# Side chains at a nanobody interface with a Bernardetia antiterminator

The target was a transcriptional antiterminator from Bernardetia, possibly a single domain of it.

Target sequence: MQNQKYIPVDCGFYDNLEAFATTQKIIEINYLDTDYDKIINQTIKVKDLETKNGEEFMIFEETKNSESNSEKIKIRLDRLINIDGIEVPKNGESCIL

Starting nanobody, numbered sequentially along the chain: QVQLQESGGGLVQAGGSLRLSCAASGNISSIYIMGWYRQAPGKERELVASILLDLLTIYADSVKGRFTISRDNAKNTVYLQMNSLKPEDTAVYYCAAQTHLIPGTVTLGEENVDYWGQGTQVTVSS

Co-folded model of the target and the binder:
Amino acid sequence: MQNQKYIPVDCGFYDNLEAFATTQKIIEINYLDTDYDKIINQTIKVKDLETKNGEEFMIFEETKNSESNSEKIKIRLDRLINIDGIEVPKNGESCIL
Amino acid sequence: QVQLQESGGGLVQAGGSLRLSCAASGNISSIYIMGWYRQAPGKERELVASILLDLLTIYADSVKGRFTISRDNAKNTVYLQMNSLKPEDTAVYYCAAQTHLIPGTVTLGEENVDYWGQGTQVTVSS
Repeated sequence: MQNQKYIPVDCGFYDNLEAFATTQKIIEINYLDTDYDKIINQTIKVKDLETKNGEEFMIFEETKNSESNSEKIKIRLDRLINIDGIEVPKNGESCIL
Repeated sequence: QVQLQESGGGLVQAGGSLRLSCAASGNISSIYIMGWYRQAPGKERELVASILLDLLTIYADSVKGRFTISRDNAKNTVYLQMNSLKPEDTAVYYCAAQTHLIPGTVTLGEENVDYWGQGTQVTVSS
């Protein structure tokens, strides 16, 4: 059910995520959990981006929790819903050819 | 701010099909969840189907396998294809839209609907 074929995100959007990682920008995201049954809202710093086998991932850490619970989280980019209240673009040209 | 316009309702024989449409207009920055509720005479309004963006769909058990919800990203228009209709599907069908996200759930809760359509009557004769 949740294991959909990955369609790469808009290249400009991917570049924005890379910029967030480089600048250590704090952003608020909403994304679907692994089981695709709830929306997770977190304030995060992007730590890295990764492409593996044609799939794109964001690695991030939550910034508002207690430090004892901070861990790196890795999500496939199609689980993202919005960033800072701005809906993830649905159409565009992929960086992956 | 957002206006929802339903179309496609009407009278159909049992076993028939109808396709409902709901077009959103106005100041549309984001509509995260769109869907359909229905209310039969003497019954409470119930969720029929919803779609988060154009990806995650939810159906009432009573319509699974017979109804299909879909969404046109370019137009903020949602469709409900209703096949194998039964007299029990007779109701006023309301388009519903949620323009905010609620962490912890993906469901289109009646209390969380920001905008409702006027409703379109679907009548299934035996």

All structures and binding outcomes described here were computed, not measured.

## CDR1 and the CDR3 loop

The first trial gave the binder threonine in place of Ser29, tryptophan in place of Tyr32 and glutamine in place of Leu101. The predicted effect was much weaker binding, and no reliable pose emerged. In CDR1, Ser29 had only grazed the target's Glu87, but Tyr32 had packed against its Ile81, Asn82 and Glu87 and hydrogen-bonded to Asn82. Leu101, in CDR3, had rested on the target's Asn30, Ile39 and Ile81. A larger ring or a polar amide could have upset these fits, though the mutations could not be separated.

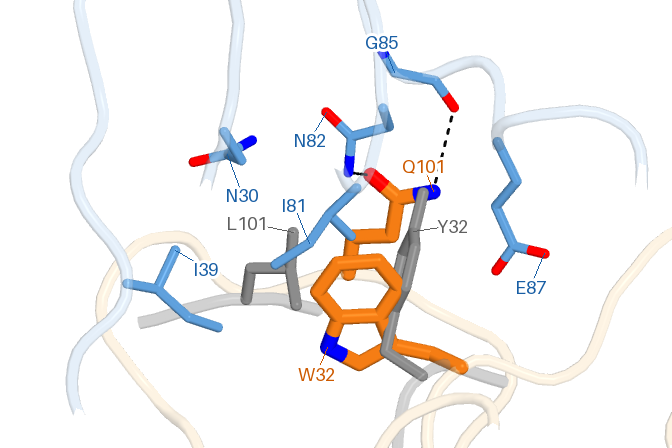
Tryptophan in place of Tyr32 and glutamine in place of Leu101 near the target's Ile39, Ile81 and Asn82, with old side chains gray, new ones orange and target residues blue. These views use one predicted model apiece and draw its polar contacts as dashes; some don't hold up in repeat predictions, and the text doesn't count them.

Predicted affinity following methionine in place of Pro103 fell sharply, leaving no dependable pose. The proline had packed against the target's Asn41. Its ring restricts the backbone, so flexible methionine may have cost CDR3 its shape.

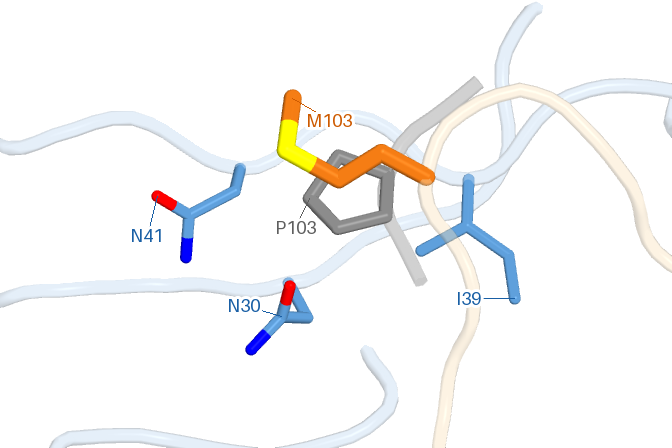
Methionine in place of Pro103, with the target's Asn30, Ile39 and Asn41.

## CDR2 and the target's strand at Ile39

Relative to the starting design, alanine in place of Leu56, proline in place of Thr57 and valine in place of Ile102 strengthened the predicted association, and all were carried forward. Position 56, in CDR2, still brushed the target's Tyr36 but no longer its Leu32. Position 57 made no lasting contact, and position 102 still skimmed the target's Ile39. The binder's Leu52 gained packing on the target's Ile81, so the benefit may have been indirect, and no one mutation could be credited.

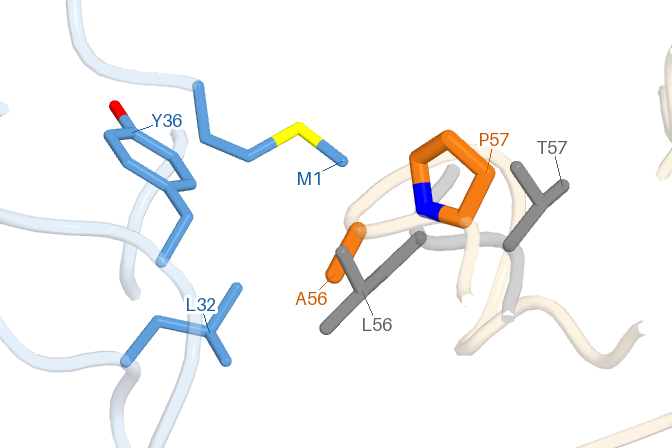
Alanine in place of Leu56 and proline in place of Thr57, with the target's Met1, Leu32 and Tyr36.

With threonine in place of Leu55 and asparagine in place of Leu101, modelled binding was much worse, and the binder could not be placed with confidence. Leu55 had lain against the target's Gln4 and Leu32. As in the first trial, an amide replaced the leucine covering the target's Ile39 and Ile81, suggesting, without proving, that this spot needed a hydrocarbon side chain.

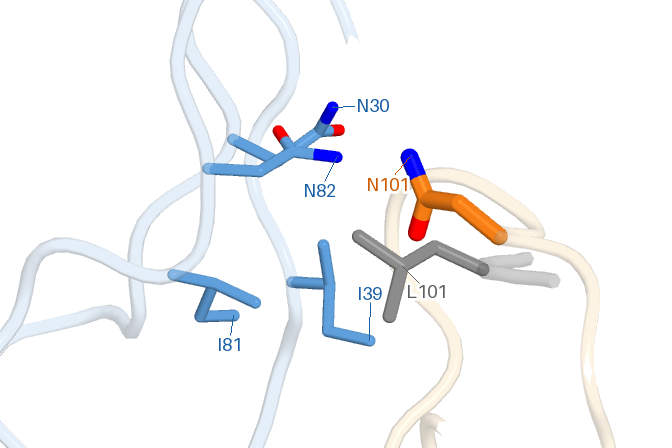
Asparagine in place of Leu101, with the target's Asn30, Ile39, Ile81 and Asn82.

Binding was evaluated for proline in place of Gly104, which was predicted to help and joined the best design so far. The backbone hydrogen bond to the target's Ile39 survived, and the new ring packed against its Lys38. The binder's Pro103 gained packing on Ile39, while its Leu101 lost packing on Ile39 and Ile81. Proline plausibly held the loop in a shape suited to this strand.

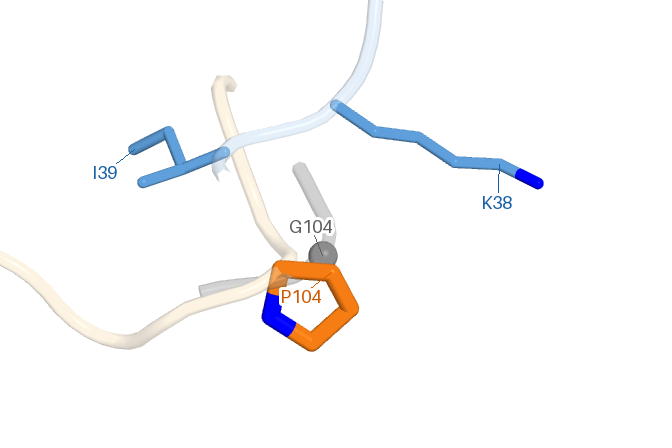
Proline in place of Gly104, with the target's Lys38 and Ile39.

When valine in place of Tyr32 and methionine in place of Leu52 were introduced, the computed verdict was severe impairment, with no trustworthy pose. Valine lacked the ring and hydroxyl that tyrosine had offered the target around Asn82. Methionine was more flexible than the leucine that had sat on the target's Ile39 and Ile81. Either mutation could have been responsible.

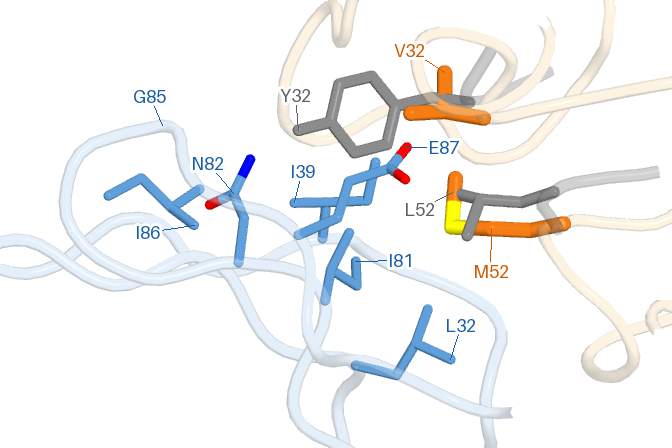
Valine in place of Tyr32 and methionine in place of Leu52, with the target's Ile39, Ile81, Asn82 and Glu87.

The expected effect of serine in place of Pro104 was far weaker binding. The backbone hydrogen bond to the target's Ile39 remained, but packing on its Lys38 disappeared. The binder's Leu52 and Pro103 also came away from Ile39, although Leu52 picked up the target's Leu32 and Leu101 regained its Ile81. The hydrogen bond alone was evidently not enough.

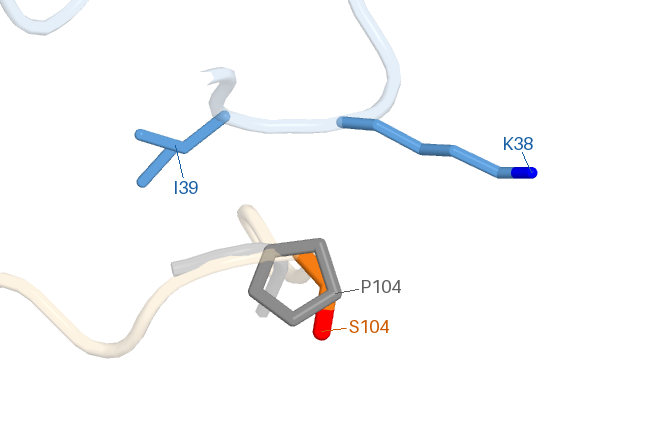
Serine in place of Pro104, with the target's Lys38 and Ile39.

The next trial combined threonine in place of Pro57, glycine in place of Pro104 and aspartate in place of Asn112, and predicted affinity decreased against the best design so far. Thr57 just reached the target's Met1, and position 112 made no lasting contact. Gly104 kept the backbone hydrogen bond but lost the target's Lys38. The binder's Pro103 left the target's Ile39, while Leu101 returned to its Ile39 and Ile81. This mirrored the earlier gain from proline, though the other mutations may have contributed.

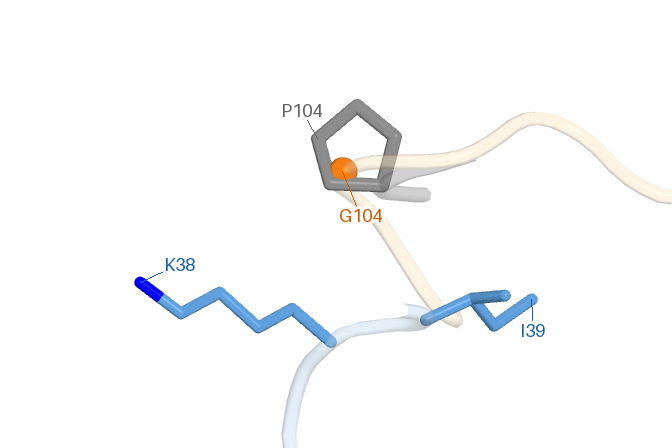
Glycine in place of Pro104, with the target's Lys38 and Ile39.

## The surface around the target's Ile81 and Glu87

Relative to the best design so far, glutamine in place of Leu53 left the predicted association about the same and was not kept. The CDR2 leucine had only brushed the target's Ile81, Glu87 and Lys90. Glutamine packed against Ile81 and Lys90 and hydrogen-bonded to Glu87. Such polar groups also bond well to water, which may explain why the new contacts bought nothing.

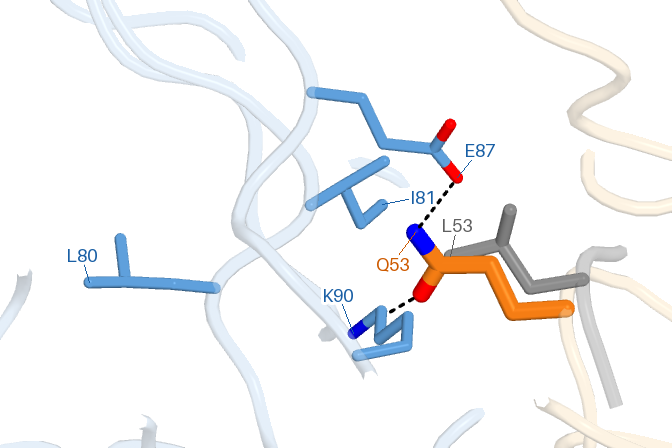
Glutamine in place of Leu53, with the target's Ile81, Glu87 and Lys90.

With aspartate in place of Tyr32, modelled binding was far worse, and no convincing pose remained. This mutation stood alone, so it showed that position 32 itself mattered. Aspartate probably could not cover the target's Ile81 and Asn82 as the ring had, and its negative charge may also have repelled the target's Glu87.

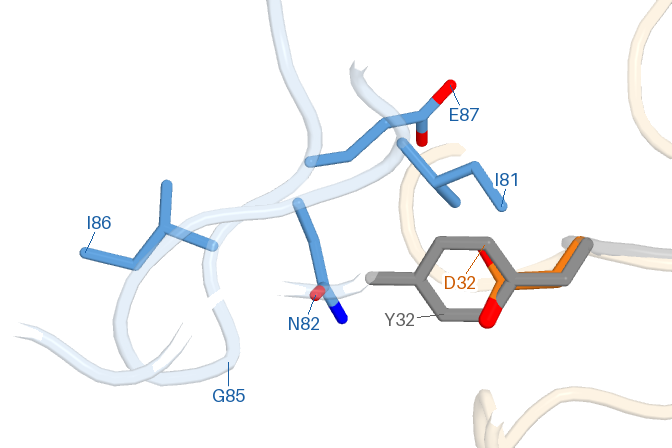
Aspartate in place of Tyr32, with the target's Ile81, Asn82 and Glu87.

## CDR2 near the target's Leu32 and Tyr36

Binding was evaluated for proline in place of Leu55, which was predicted to hurt greatly. Leucine had packed against the target's Leu32 and Tyr36. Proline kept Tyr36 and met the target's Gln4 but lost Leu32, and the binder's Ser30 lost its hydrogen bond to the target's Glu87. The short, constrained residue may have shifted how the whole binder sat.

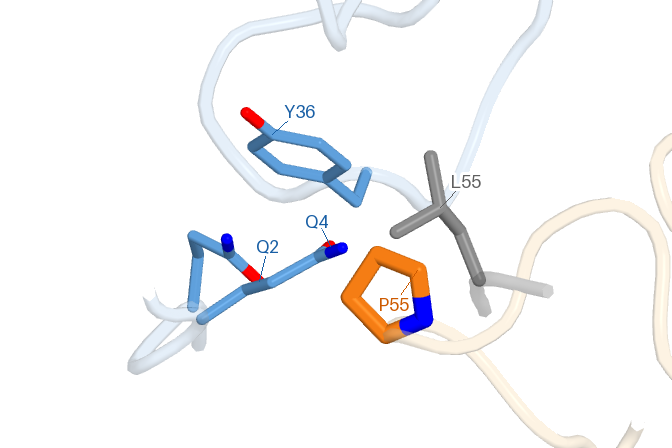
Proline in place of Leu55, with the target's Gln2, Gln4 and Tyr36.

When isoleucine in place of Leu55, phenylalanine in place of Leu101 and tyrosine in place of Pro104 were introduced, the computed verdict was a large impairment, without a reliable pose. The original residues had touched the target's Leu32 and Tyr36, its Asn30, and its Lys38 and Ile39, respectively. The aromatic rings may have crowded CDR3, but the loss of proline or the altered branching at position 55 could also have mattered.

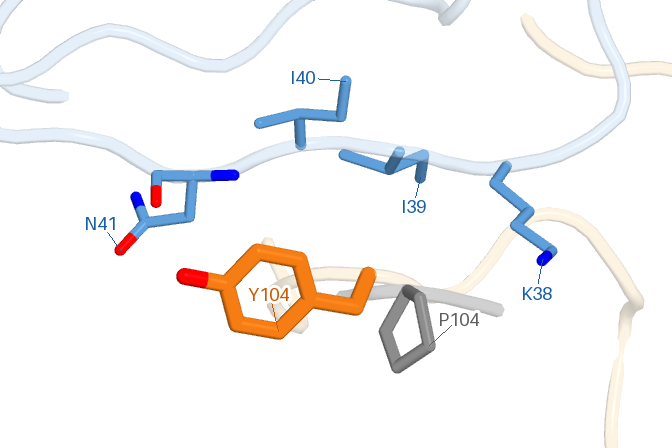
Tyrosine in place of Pro104, with the target's Lys38, Ile39 and Asn41.

With tyrosine in place of Leu53, lysine in place of Leu55 and isoleucine in place of Ala56, the predicted effect was weaker binding. Tyr53 packed against the target's Ile81, Glu87 and Lys90, hydrogen-bonding to Glu87, and Ile56 added the target's Leu32 to its contact with Tyr36. However, Lys55 left Leu32 and Tyr36, only grazing the target's Gln4 and Asp78, and the binder's Leu52 lost the target's Ile39 and Ile81. The lost hydrophobic packing seemingly outweighed the additions.

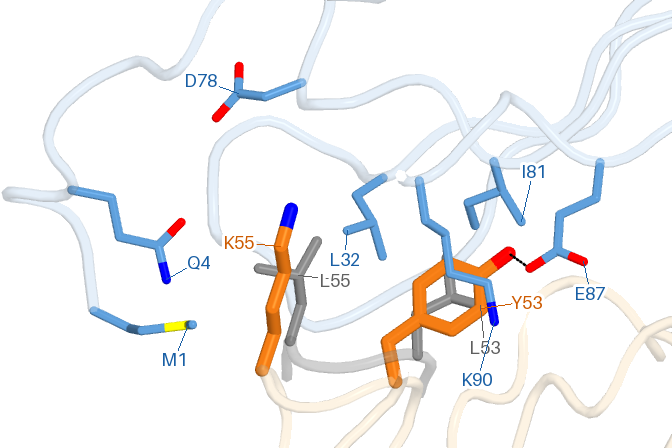
Tyrosine in place of Leu53 and lysine in place of Leu55, with the target's Leu32, Asp78, Ile81, Glu87 and Lys90.

Another trial used arginine in place of Leu52, phenylalanine in place of Leu55 and lysine in place of Thr105. Predicted affinity dropped steeply, and no credible pose was found. Thr105, in CDR3, had only skimmed the target's Ile39. Arginine was a plausible culprit, bringing charge to where leucine had covered the target's Ile39 and Ile81, though phenylalanine may also have fitted poorly at its Leu32 and Tyr36.

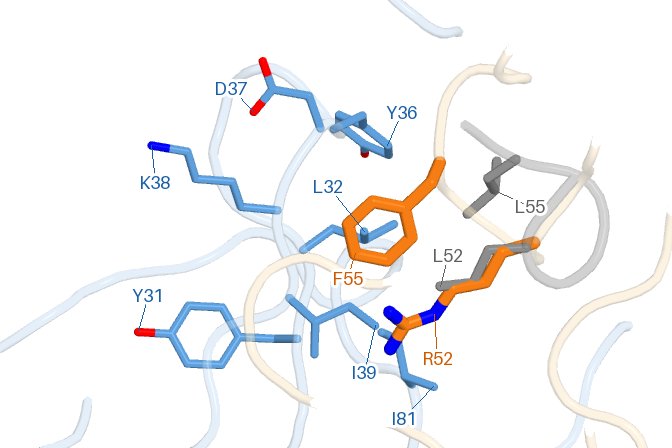
Arginine in place of Leu52 and phenylalanine in place of Leu55, with the target's Leu32, Tyr36, Ile39 and Ile81.

Relative to the best design so far, phenylalanine in place of Leu52, phenylalanine in place of Ala56 and aspartate in place of Val106 greatly weakened the predicted association, leaving the pose uncertain. The rings added bulk where CDR2 had met the target's Ile39, Ile81 and Tyr36. Val106, in CDR3, had packed against the target's Asp37, Lys38 and Ile39, so aspartate risked repulsion from Asp37. Crowding and charge could not be told apart.

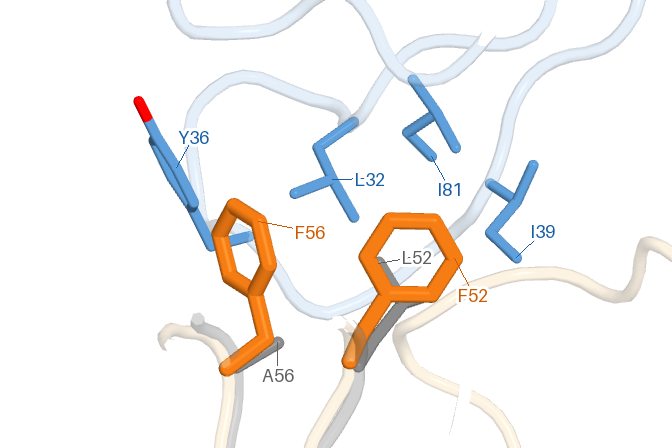
Phenylalanine in place of both Leu52 and Ala56, with the target's Leu32, Tyr36, Ile39 and Ile81.

## CDR1 and CDR2 against the target's loops and strands

With tyrosine in place of Ser30, modelled binding was worse. Serine had both packed against and hydrogen-bonded to the target's Glu87. Tyrosine kept only the packing, and the binder's Tyr32 lost its own contact with Glu87. The larger side chain probably carried its hydroxyl too far and got in its neighbor's way.

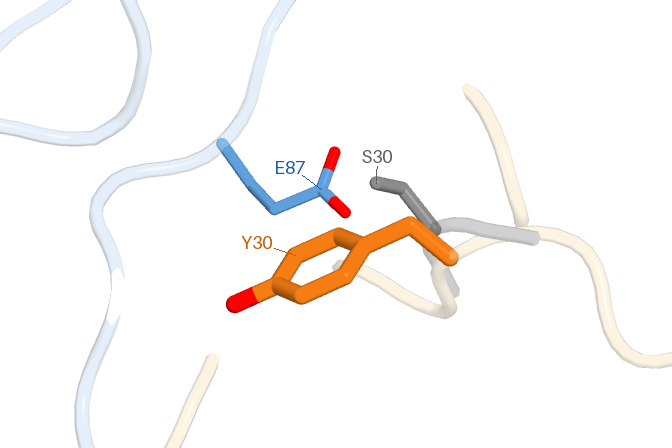
Tyrosine in place of Ser30, with the target's Glu87.

Binding was evaluated for asparagine in place of Tyr32, which was predicted to hurt badly and gave no dependable pose. Asparagine resembles aspartate but is neutral, so charge alone could not explain the earlier result. More likely, neither could reproduce tyrosine's broad packing on the target's Ile81, Asn82 and Glu87 together with its hydrogen bond to Asn82.

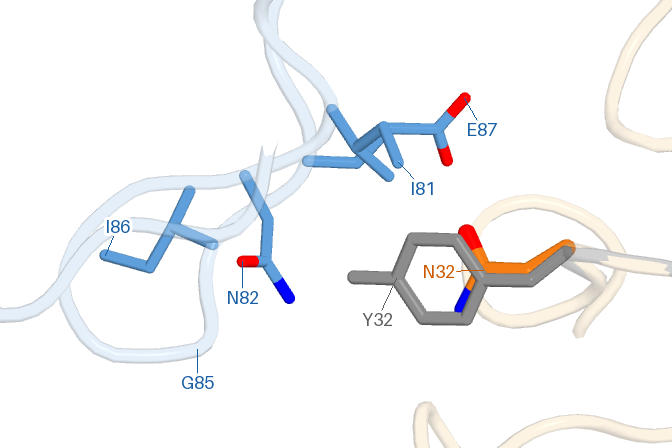
Asparagine in place of Tyr32, with the target's Ile81, Asn82 and Glu87.

When glutamine in place of Leu55 and threonine in place of Ile58 were introduced, the computed verdict was improvement, and both were kept. Glutamine packed against the target's Leu32 and Tyr36 just as leucine had, while position 58 made no lasting contact before or after. The contacts did not explain the gain, and neither mutation was tested alone.

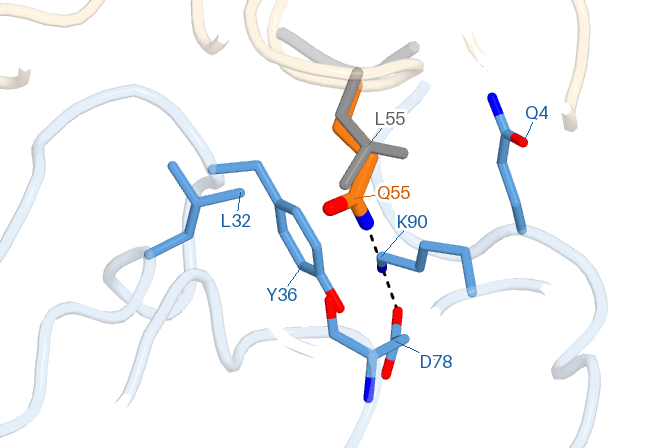
Glutamine in place of Leu55, with the target's Gln4, Leu32 and Tyr36.

## What this target wants from a binder

The best design overall carried Gln55, Ala56, Pro57, Thr58, Val102 and Pro104. It was predicted to bind far better than the starting design, with a confidently modelled interface.

Final sequence: QVQLQESGGGLVQAGGSLRLSCAASGNISSIYIMGWYRQAPGKERELVASILLDQAPTYADSVKGRFTISRDNAKNTVYLQMNSLKPEDTAVYYCAAQTHLVPPTVTLGEENVDYWGQGTQVTVSS

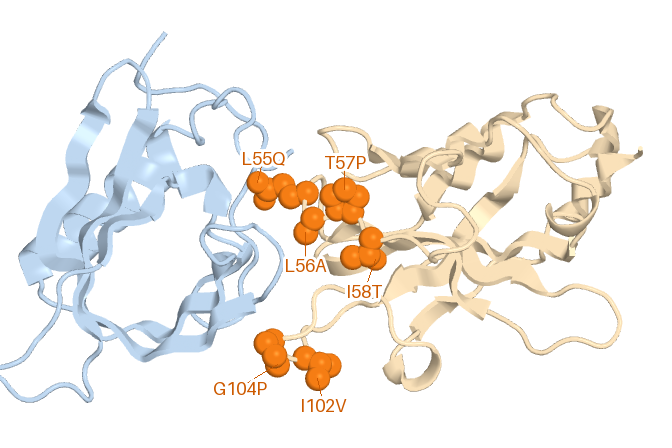
The final complex, with the target pale blue, the binder pale orange and the side chains that differ from the start as orange spheres.

The predictions favor tyrosine at binder position 32, packing on the target's Ile81, Asn82 and Glu87 and hydrogen-bonding to Asn82. They favor leucines at 52 and 101 over the target's Ile39 and Ile81, and valine at 106 against its Asp37, Lys38 and Ile39, although these were only ever replaced alongside other mutations. In CDR3 they favor prolines at 103 and 104, with the backbone of 104 hydrogen-bonded to the target's Ile39. Position 55 appears to need a side chain that lies against both Leu32 and Tyr36 of the target, as leucine and glutamine did.

The predictions argue against small polar residues at binder position 32, tyrosine at 30, proline at 55 and giving up either CDR3 proline. Less certainly, they disfavor charge or aromatic bulk at 52 and 55, and amides or phenylalanine at 101. An extra hydrogen bond from position 53 brought no predicted gain, so preserving the packing around the target's Ile39 and Ile81 appears to matter more than adding polar contacts.